# Designing an antibody Fv against glycine reductase

The target is glycine reductase, or possibly one domain of it. Its binding site combines helical surfaces with loops, one of them rich in lysine and glycine.

Target sequence: MRIILFFDQIQSGTGGKEGSNVELAVEKGGIGSYLMFEEYIKEIGGTVIATTYCSDNYFKDNEETVLSKMEGLVNKVKADILLCGPCFNYHNYAEMSSVLADYIQKKTECKPIVVCSEENADVIEKYKNDIVMVKMPKKGGTGLRESLKNMAKVIKKVHNNEKLAVEDNIYL

Starting antibody Fv: VH: QVQLVQSGAEVKKPGSSVKVSCKASGYTFTDHNMHWVRQAPGQGLEWIGVIDPKDGETAYNQKFKGRATITADKSTSTAYMELSSLRSEDTAVYYCARGDTEEGEFPFWLDVWGQGTLVTVSS VL: QIQLTQSPSSLSASVGDRVTITCSASSSVYRMYWYQQKPGKAPKAWIYKTSNLESGVPSRFSGSGSGTDYTLTISSLQPEDFATYYCQQAFDYPWTFGGGTKVEIK

This is the structural model for those sequences.
Amino acid sequence: MRIILFFDQIQSGTGGKEGSNVELAVEKGGIGSYLMFEEYIKEIGGTVIATTYCSDNYFKDNEETVLSKMEGLVNKVKADILLCGPCFNYHNYAEMSSVLADYIQKKTECKPIVVCSEENADVIEKYKNDIVMVKMPKKGGTGLRESLKNMAKVIKKVHNNEKLAVEDNIYL
Amino acid sequence: QVQLVQSGAEVKKPGSSVKVSCKASGYTFTDHNMHWVRQAPGQGLEWIGVIDPKDGETAYNQKFKGRATITADKSTSTAYMELSSLRSEDTAVYYCARGDTEEGEFPFWLDVWGQGTLVTVSS
Amino acid sequence: QIQLTQSPSSLSASVGDRVTITCSASSSVYRMYWYQQKPGKAPKAWIYKTSNLESGVPSRFSGSGSGTDYTLTISSLQPEDFATYYCQQAFDYPWTFGGGTKVEIK
């Protein structure tokens, strides 16, 4: 199972929340916060072939370019899964991830998954019926390890075209 | 200014229960988890558990599951920790501590601590 | 649960000395957190996310490490640095602390 990660400037470790203008970039393999969930990805037979990232500010100003380049990349490397997150409570990352996921799902055979916490209520309500959105702990919340294990299980189910339900800790 | 003010010291007999309170001020009580940590005399720190005050969801160190009960009262911005079936080895200072996270990150650490409550268990 | 082993358990050093405290985890913890505690006081938040100093922490303190092995370093020990330092992992519940390192000034 071939996975591409899509990170913001925080999860990639390339910038902070405010004032970052990190251009779209690609690194081989997993970087940044991938170390948090690497073992769970390996357990489901996944391989992170690349990590892509940009800041939310860069995406805002260059949306069409990012969408086009991400489409080209997932097709070129024949990615099975585009994992957008974990976004946690960062609204701008959840929003750009959802825009990207919706686009990639419509334009490619790659299956996107967005991962965010409940604070992103407006983004969740807009996209939950169109894209797979996996729950993460809210700010200060409990159960990070179990949520990351569940995220990996959902990735495997999505790859295998299995049905998802409330028991899979997705937004419905 | 953020403050956590705990109830006063208690002396208890083995087999009894204690309930320690932690009143929060200077922030929105439901925006942060509340943790409980204890420290036996001359010893290190031991995590007891956590509550999310927004919905009452809890997690416990298995060592204390069945004996520890953590609750929160949103109307008074107060968290409570009750420990039952007390033993002499439960003699410790009990701290409440606020969990902090930065937006977009997942750093769970304890940024503000209460002053501590000494609980002495002796026969 | 993830065990944290701090070393040394105590040390005595002179003003101006470089002090290094280690914290070893039984499995990878992604990041490490550090607290300072003075006698009779609650712990204070000191270093977060391995290497970031809390507001008001002197620049002579630093943190480093990855995976299972982490350090807190004091580049030039000062009299006000005598305290016990605890490492803590926040990757998995139960949250666990190291046994502490008591720093004493000669």
């Amino acid at each position: 199972m071939r996975i591409i990660l899509f990170f913001d400037q925080i999860q990639s470790g390339t910038g902070g929340k405010e004032g970052s203008n990190v251009e779209l970039a690609v690194e081989k393999g997993g970087i940044g916060s991938y170390l948090m969930f690497e073992e769970y990805i390996k357990e489901i037979g996944g391989t992170v072939i690349a990590t892509t990232y940009c800041s939310d500010n860069y995406f805002k100003d260059n949306e069409e370019t990012v969408l086009s380049k991400m489409e080209g990349l997932v097709n070129k490397v024949k990615a099975d899964i585009l994992l957008c997150g974990p976004c946690f409570n960062y609204h701008n990352y959840a929003e750009m991830s959802s825009v990207l996921a919706d686009y990639i799902q419509k334009k490619t055979e790659c299956k996107p998954i967005v991962v965010c916490s409940e604070e992103n209520a407006d983004v969740i309500e807009k996209y939950k019926n169109d894209i797979v959105m996996v729950k993460m702990p809210k700010k200060g919340g409990t159960g990070l390890r179990e949520s990351l294990k569940n995220m990996a299980k959902v990735i495997k189910k999505v790859h295998n075209n299995e049905k998802l339900a409330v028991e899979d800790n997705i937004y419905l | 200014q953020v403050q956590l003010v705990q109830s006063g010291a208690e002396v208890k007999k083995p087999g009894s229960s204690v309930k320690v309170s932690c009143k929060a001020s200077g922030y929105t009580f439901t925006d942060h988890n509340m943790h409980w940590v204890r420290q036996a005399p001359g010893q290190g720190l031991e995590w007891i558990g956590v509550i999310d005050p927004k919905d009452g969801e809890t997690a416990y160190n298995q060592k204390f599951k069945g004996r520890a009960t953590i609750t929160a009262d949103k109307s008074t911005s107060t968290a409570y920790m009750e420990l039952s079936s007390l033993r002499s080895e439960d003699t410790a200072v009990y701290y409440c501590a606020r969990g902090d996270t930065e937006e977009g990150e997942f750093p769970f650490w304890l940024d503000v601590w209460g002053q501590g409550t000494l609980v002495t268990v002796s026969s | 649960q993830i065990q944290l082993t701090q070393s040394p358990s105590s040390l005595s050093a002179s003003v101006g000395d470089r002090v290094t405290i280690t914290c070893s985890a039984s499995s990878s913890v992604y990041r490490m957190y550090w607290y300072q505690q003075k006698p009779g006081k609650a712990p204070k938040a000191w270093i977060y996310k391995t290497s970031n100093l809390e507001s008001g922490v002197p620049s002579r303190f630093s943190g480093s490490g990855s995976g299972t092995d982490y350090t807190l370093t004091i580049s030039s020990l000062q009299p006000e640095d005598f305290a016990t330092y605890y490492c803590q992992q926040a990757f998995d519940y139960p949250w666990t602390f190291g046994g502490g390192t008591k720093v004493e000034i000669k």

Every structure and outcome here is a computational prediction, not a laboratory measurement. Numbering is sequential along each chain. Binder residues are marked heavy or light, and all others belong to the target. Each mutant is made from and compared with the working design, the best so far.

## The light chain and heavy CDR-H1

Problem: Light Tyr30 in CDR-L1 rests against the target's helical Ser33, Leu35 and Met36. What does light Y30V do?

Solution: It is expected to hurt badly. The model cannot place this mutant reliably, so its contacts are unknown. Valine is probably too short to cover the same surface.

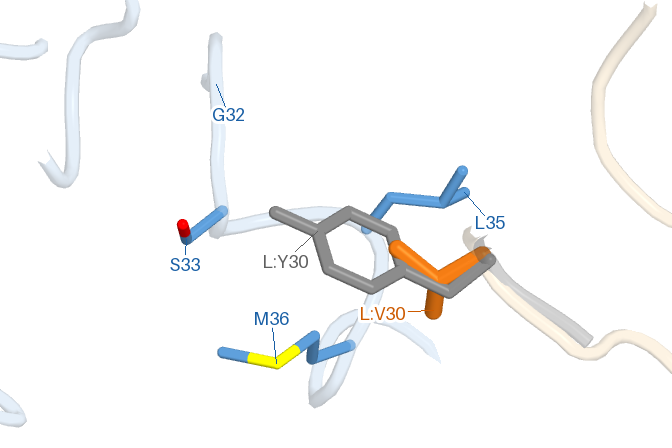
Light Y30V beside target Ser33, Leu35 and Met36, with the old side chain gray, the new one orange and target residues blue. Dashes in these pictures mark polar contacts in a single prediction; some don't hold up in repeat predictions, and the text doesn't count them.

Problem: Heavy Asn33 in CDR-H1 touches Gly140 and hydrogen-bonds to its backbone. How does heavy N33E fare?

Solution: The calculation disfavors it. Glutamate keeps both interactions, so the contacts do not explain the result. Partly burying a charge against the backbone may be costly.

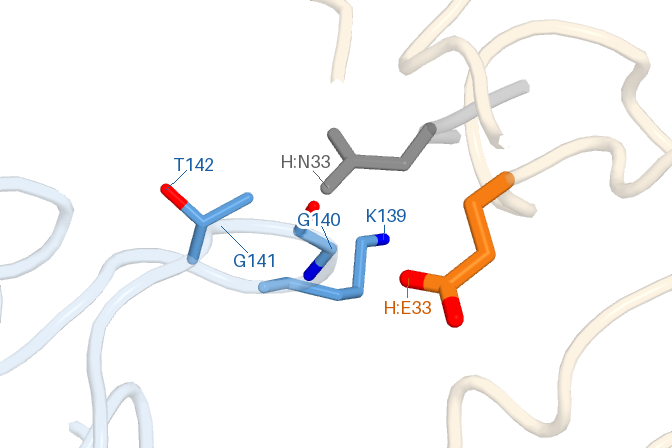
Heavy N33E beside target Lys139, Gly140, Gly141 and Thr142.

Problem: Light Asp92 in CDR-L3 lies against the helical Arg145 and forms a salt bridge with it. What follows from light D92Q?

Solution: The edit is predicted to be deleterious. No dependable pose emerges, but neutral glutamine cannot form a salt bridge, which suggests that the charge matters.

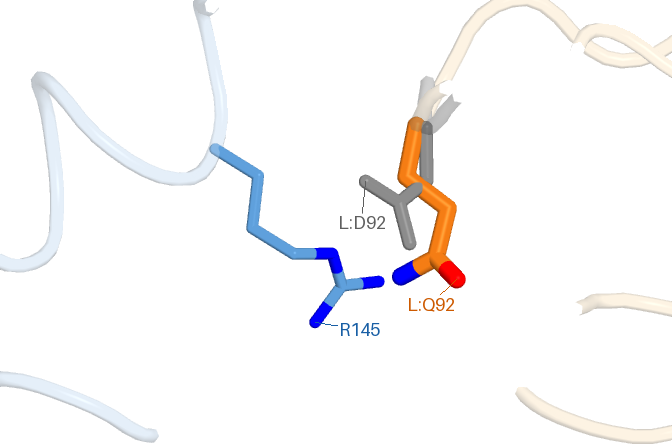
Light D92Q, laid onto the earlier design's pose, beside target Arg145.

Problem: Heavy N33F puts an aromatic ring in place of the amide that hydrogen-bonds to Gly140. What is the effect?

Solution: This edit is expected to help, and it enters the working design. The hydrogen bond goes, but the ring lies across Lys138, Gly140 and Gly141. Elsewhere, heavy Phe108 reaches Lys139, and light Phe91 gains a hydrogen bond with Arg145, backbone to backbone. Glycines leave the target's main chain exposed, which plausibly suits a flat, uncharged ring.

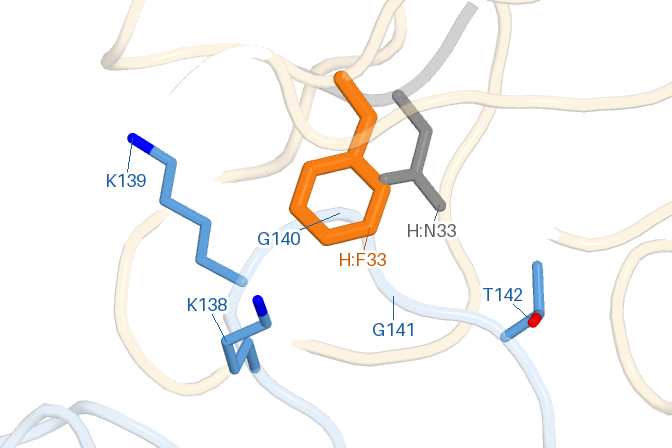
Heavy N33F beside the target loop from Lys138 to Thr142.

## CDR-L3 and CDR-H3 against the helices

Problem: Besides that backbone bond, light Phe91 contacts the helical Tyr40, Leu144, Arg145 and Leu148. How does light F91L compare?

Solution: By the model, this mutant is less likely to bind. Leucine only grazes Leu144 and Arg145, and heavy Pro107 loses Leu144, although heavy Ala59 picks up Thr142. The largely hydrophobic patch seems to need the ring's bulk.

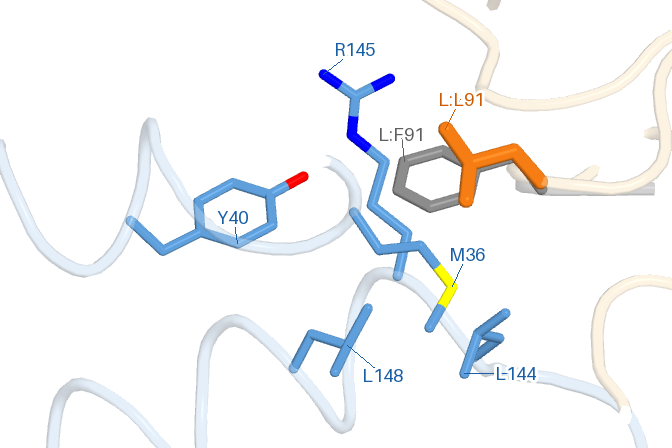
Light F91L among target Met36, Tyr40, Leu144, Arg145 and Leu148.

Problem: Heavy Glu105 in CDR-H3 leans on the hydrophobic Ile10. What comes of heavy E105M?

Solution: The calculation strongly disfavors it. Methionine still meets Ile10, but heavy Glu103 loses Asn89 and light Tyr30 loses Ser33. These small shifts hardly explain so large a penalty. Perhaps glutamate's charge suits a site with several lysines.

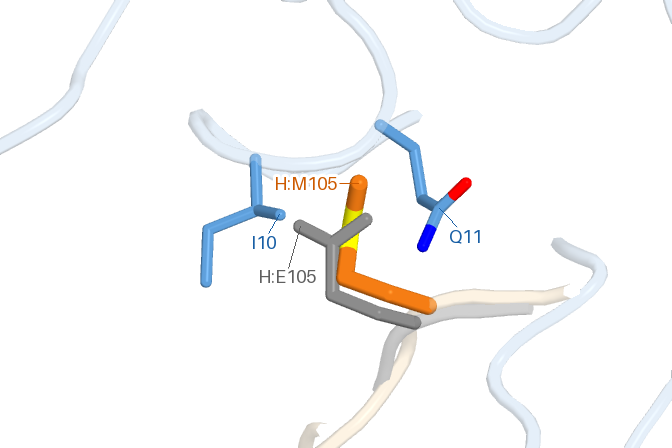
Heavy E105M beside target Ile10 and Gln11.

## CDR-H3 among the target's loops

Problem: Heavy Phe106 sits among the nonpolar Phe88, Pro137 and Leu144. What happens with heavy F106M?

Solution: The edit is predicted to be about neutral, and the working design keeps phenylalanine. Methionine reaches the same residues, while heavy Phe108 loses Lys139 and light Tyr93 loses Thr142. A long, flexible hydrophobic side chain can apparently stand in for the ring.

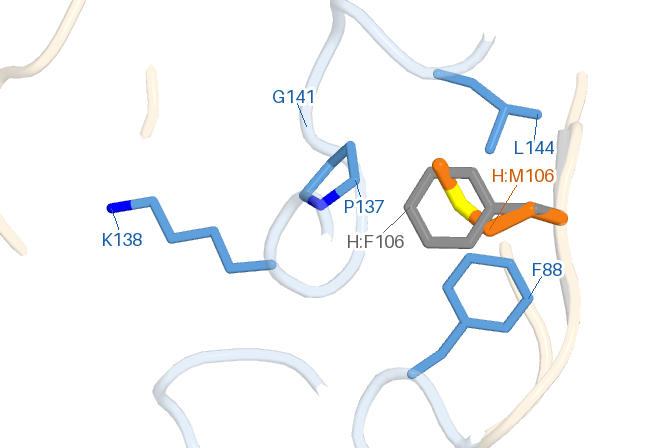
Heavy F106M beside target Phe88, Pro137 and Leu144.

Problem: Heavy Phe108 presses against Lys139 and Gly140. How does heavy F108S turn out?

Solution: It is favored by the calculation and is carried forward with heavy N33F. Serine touches only Gly140, while heavy Glu103 loses Asn89 and light Tyr93 loses Thr142. The contacts offer no clear reason for the gain, though a smaller residue may relieve crowding beside the loop.

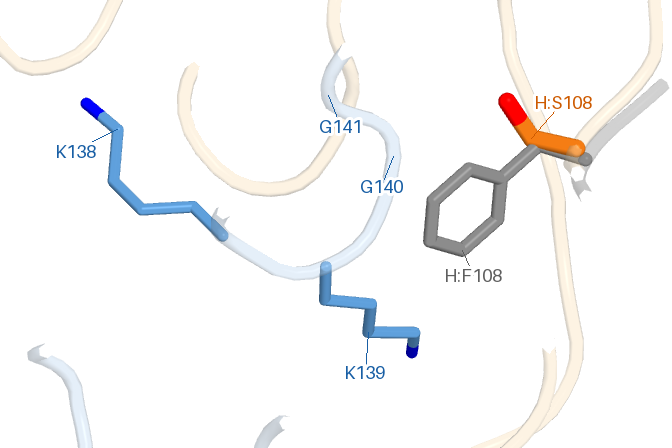
Heavy F108S beside target Lys138, Lys139, Gly140 and Gly141.

Problem: Heavy Glu103 touches Lys17 and Tyr90, forming a salt bridge with the lysine. What does heavy E103A change?

Solution: It is expected to reduce affinity sharply. Alanine merely brushes Lys17 and Asn89, and the return of light Tyr93 to Thr142 does not compensate. The missing salt bridge is the likeliest cause.

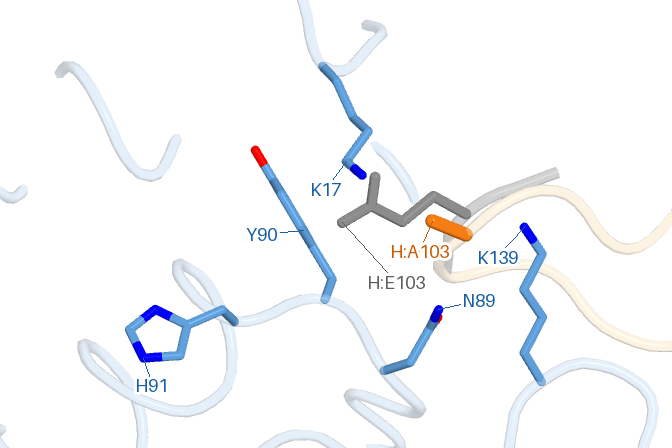
Heavy E103A beside target Lys17, Asn89 and Tyr90.

Problem: Heavy Phe106 now contacts Phe88, Pro137, Lys138, Lys139 and Leu144. What results when heavy F106Y adds a hydroxyl?

Solution: The model finds the mutant far less likely to bind. Yet tyrosine keeps those contacts, adds Gly140 and hydrogen-bonds to the backbone of Pro137, Lys138 and Lys139, so the contacts alone would mislead. Burying the hydroxyl may cost more than its bonds repay.

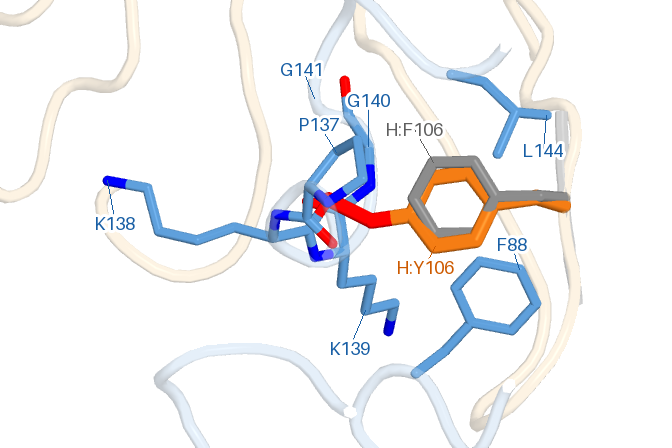
Heavy F106Y beside target Phe88, Leu144 and the loop from Pro137 to Gly141.

Problem: Heavy F106L replaces the same ring, between Phe88, Leu144 and that loop, with a branched side chain. How does it fare?

Solution: This edit is expected to hurt. Leucine holds Phe88 and Leu144 but lets go of Pro137, Lys138 and Lys139, while heavy Trp47 gains Thr142. Since methionine is tolerated, reach seems to matter more than aromaticity.

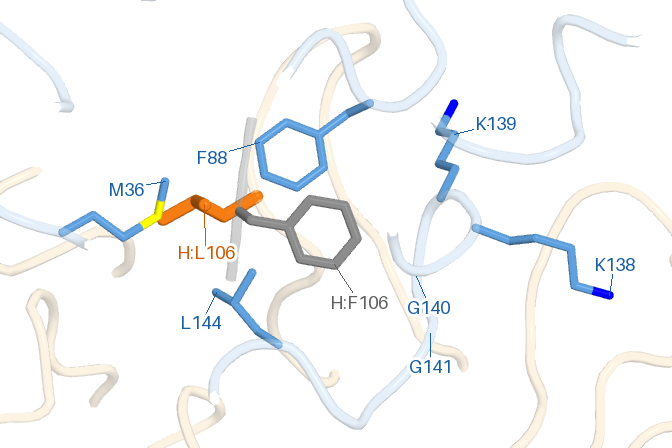
Heavy F106L beside target Phe88, Lys138, Lys139 and Leu144.

## The light chain's helical contacts

Problem: Light D92W puts an indole where aspartate pairs with Arg145. What is the outcome?

Solution: It is predicted to be highly deleterious. Tryptophan lies against Arg145 without the salt bridge, and light Phe91 loses its backbone bond there. Heavy Glu57 loses a salt bridge to Lys138 and heavy Thr101 leaves Lys139, although heavy Asp100 pairs with Lys139 and heavy Glu103 regains Asn89. Together with the glutamine mutant, this suggests that Arg145 needs an acidic partner.

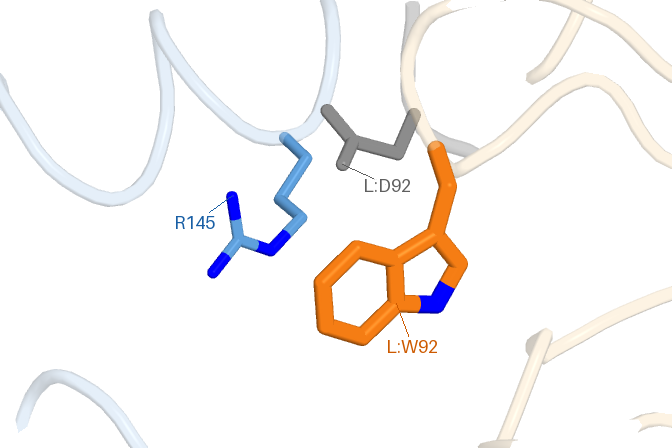
Light D92W beside target Arg145.

Problem: Light Tyr30 currently touches Leu35 and Met36. What happens when light Y30F removes its hydroxyl?

Solution: The edit is expected to reduce affinity. Phenylalanine retains only Met36, and the salt bridge from heavy Glu57 to Lys138 disappears. With valine also disfavored, tyrosine's full length appears useful along this helix.

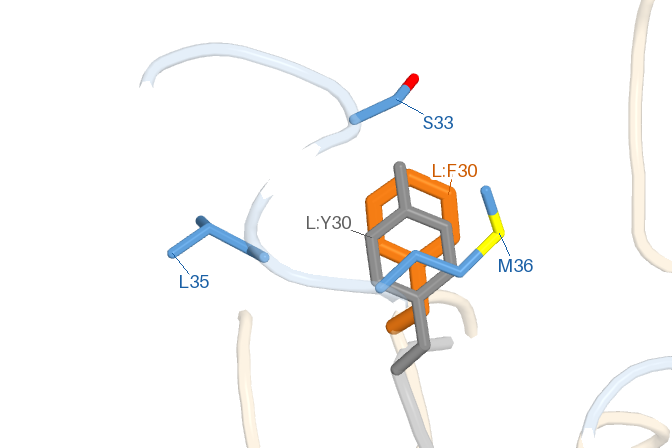
Light Y30F beside target Ser33, Leu35 and Met36.

## The base of CDR-H3

Problem: Heavy Gly99 makes no lasting contact with the target. What does heavy G99A do?

Solution: It is predicted to be strongly beneficial and joins the working design. Alanine meets Gly140, heavy His35 hydrogen-bonds to that residue's backbone, heavy Phe33 reaches Lys139, and heavy Trp47 in the framework touches Thr142. Heavy Thr101 gives up Lys139 and heavy Phe106 gives up Pro137. The methyl group may fill a gap and stiffen CDR-H3, seating the target loop more snugly.

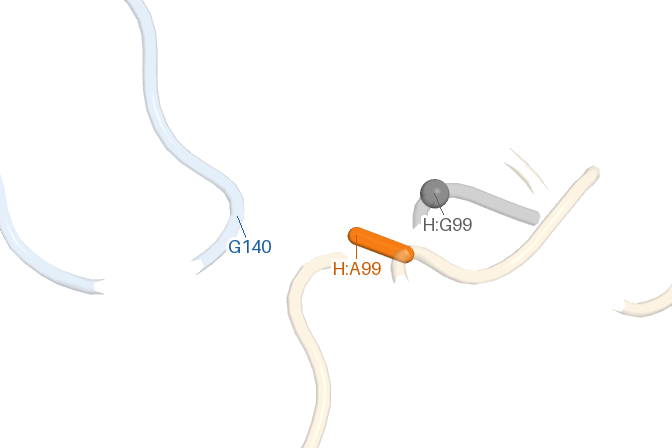
Heavy G99A beside target Gly140.

Problem: Heavy Ser108 now touches Gly140 and hydrogen-bonds to its backbone. How does heavy S108Q compare?

Solution: The calculation disfavors it heavily, so serine stays. Glutamine finds no stable contact, heavy His35 and heavy Ala99 lose Gly140, and heavy Trp47 loses Thr142. New contacts from heavy Thr101 to Lys139, heavy Pro107 to Gly140 and light Phe91 to Tyr40 do not make up for this. Like phenylalanine, glutamine is probably too large here.

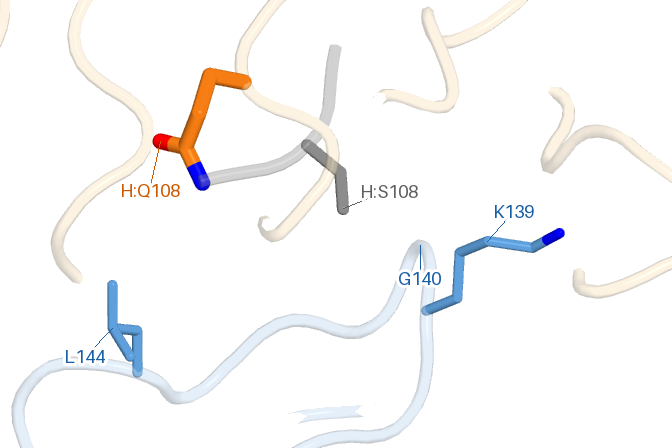
Heavy S108Q beside target Lys139, Gly140 and Leu144.

## The whole interface

The best design carries heavy N33F+G99A+F108S. By the model, it is far more likely to bind than the starting Fv, and its interface is predicted with confidence.

Final sequence: VH: QVQLVQSGAEVKKPGSSVKVSCKASGYTFTDHFMHWVRQAPGQGLEWIGVIDPKDGETAYNQKFKGRATITADKSTSTAYMELSSLRSEDTAVYYCARADTEEGEFPSWLDVWGQGTLVTVSS VL: QIQLTQSPSSLSASVGDRVTITCSASSSVYRMYWYQQKPGKAPKAWIYKTSNLESGVPSRFSGSGSGTDYTLTISSLQPEDFATYYCQQAFDYPWTFGGGTKVEIK

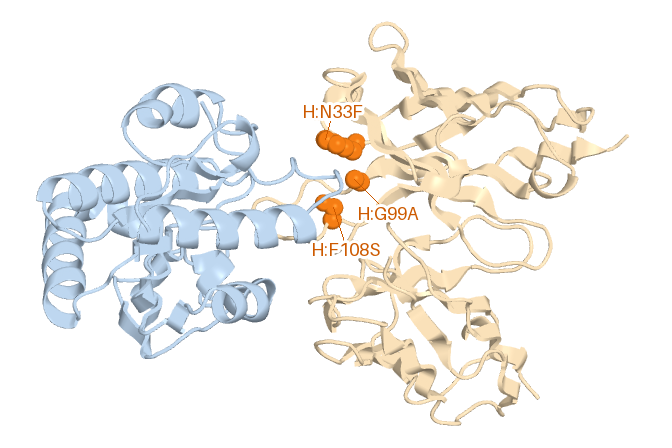
The final complex, with the target pale blue, the binder pale orange and side chains that differ from the start as orange spheres.

The predictions favor a close fit around the target loop from Lys138 to Thr142: a flat ring at heavy 33, alanine at heavy 99 and a small residue such as serine at heavy 108. Heavy 106 does best with a long nonpolar side chain, phenylalanine or methionine. Against the helices, the preferred residues are tyrosine at light 30, phenylalanine at light 91 and glutamate at heavy 105.

They also favor acids opposite the target's basic residues, with heavy Glu103 at Lys17 and light Asp92 at Arg145. Acids at heavy 52, 55 and 57 are modelled against Lys138, and heavy Asp100 against Lys139, though no mutant tests them. The changes to avoid, by the calculation, are removing the tested charges, trimming the light chain's aromatic contacts, adding an acid at heavy 33, shortening or adding a hydroxyl to heavy 106, and enlarging heavy 108.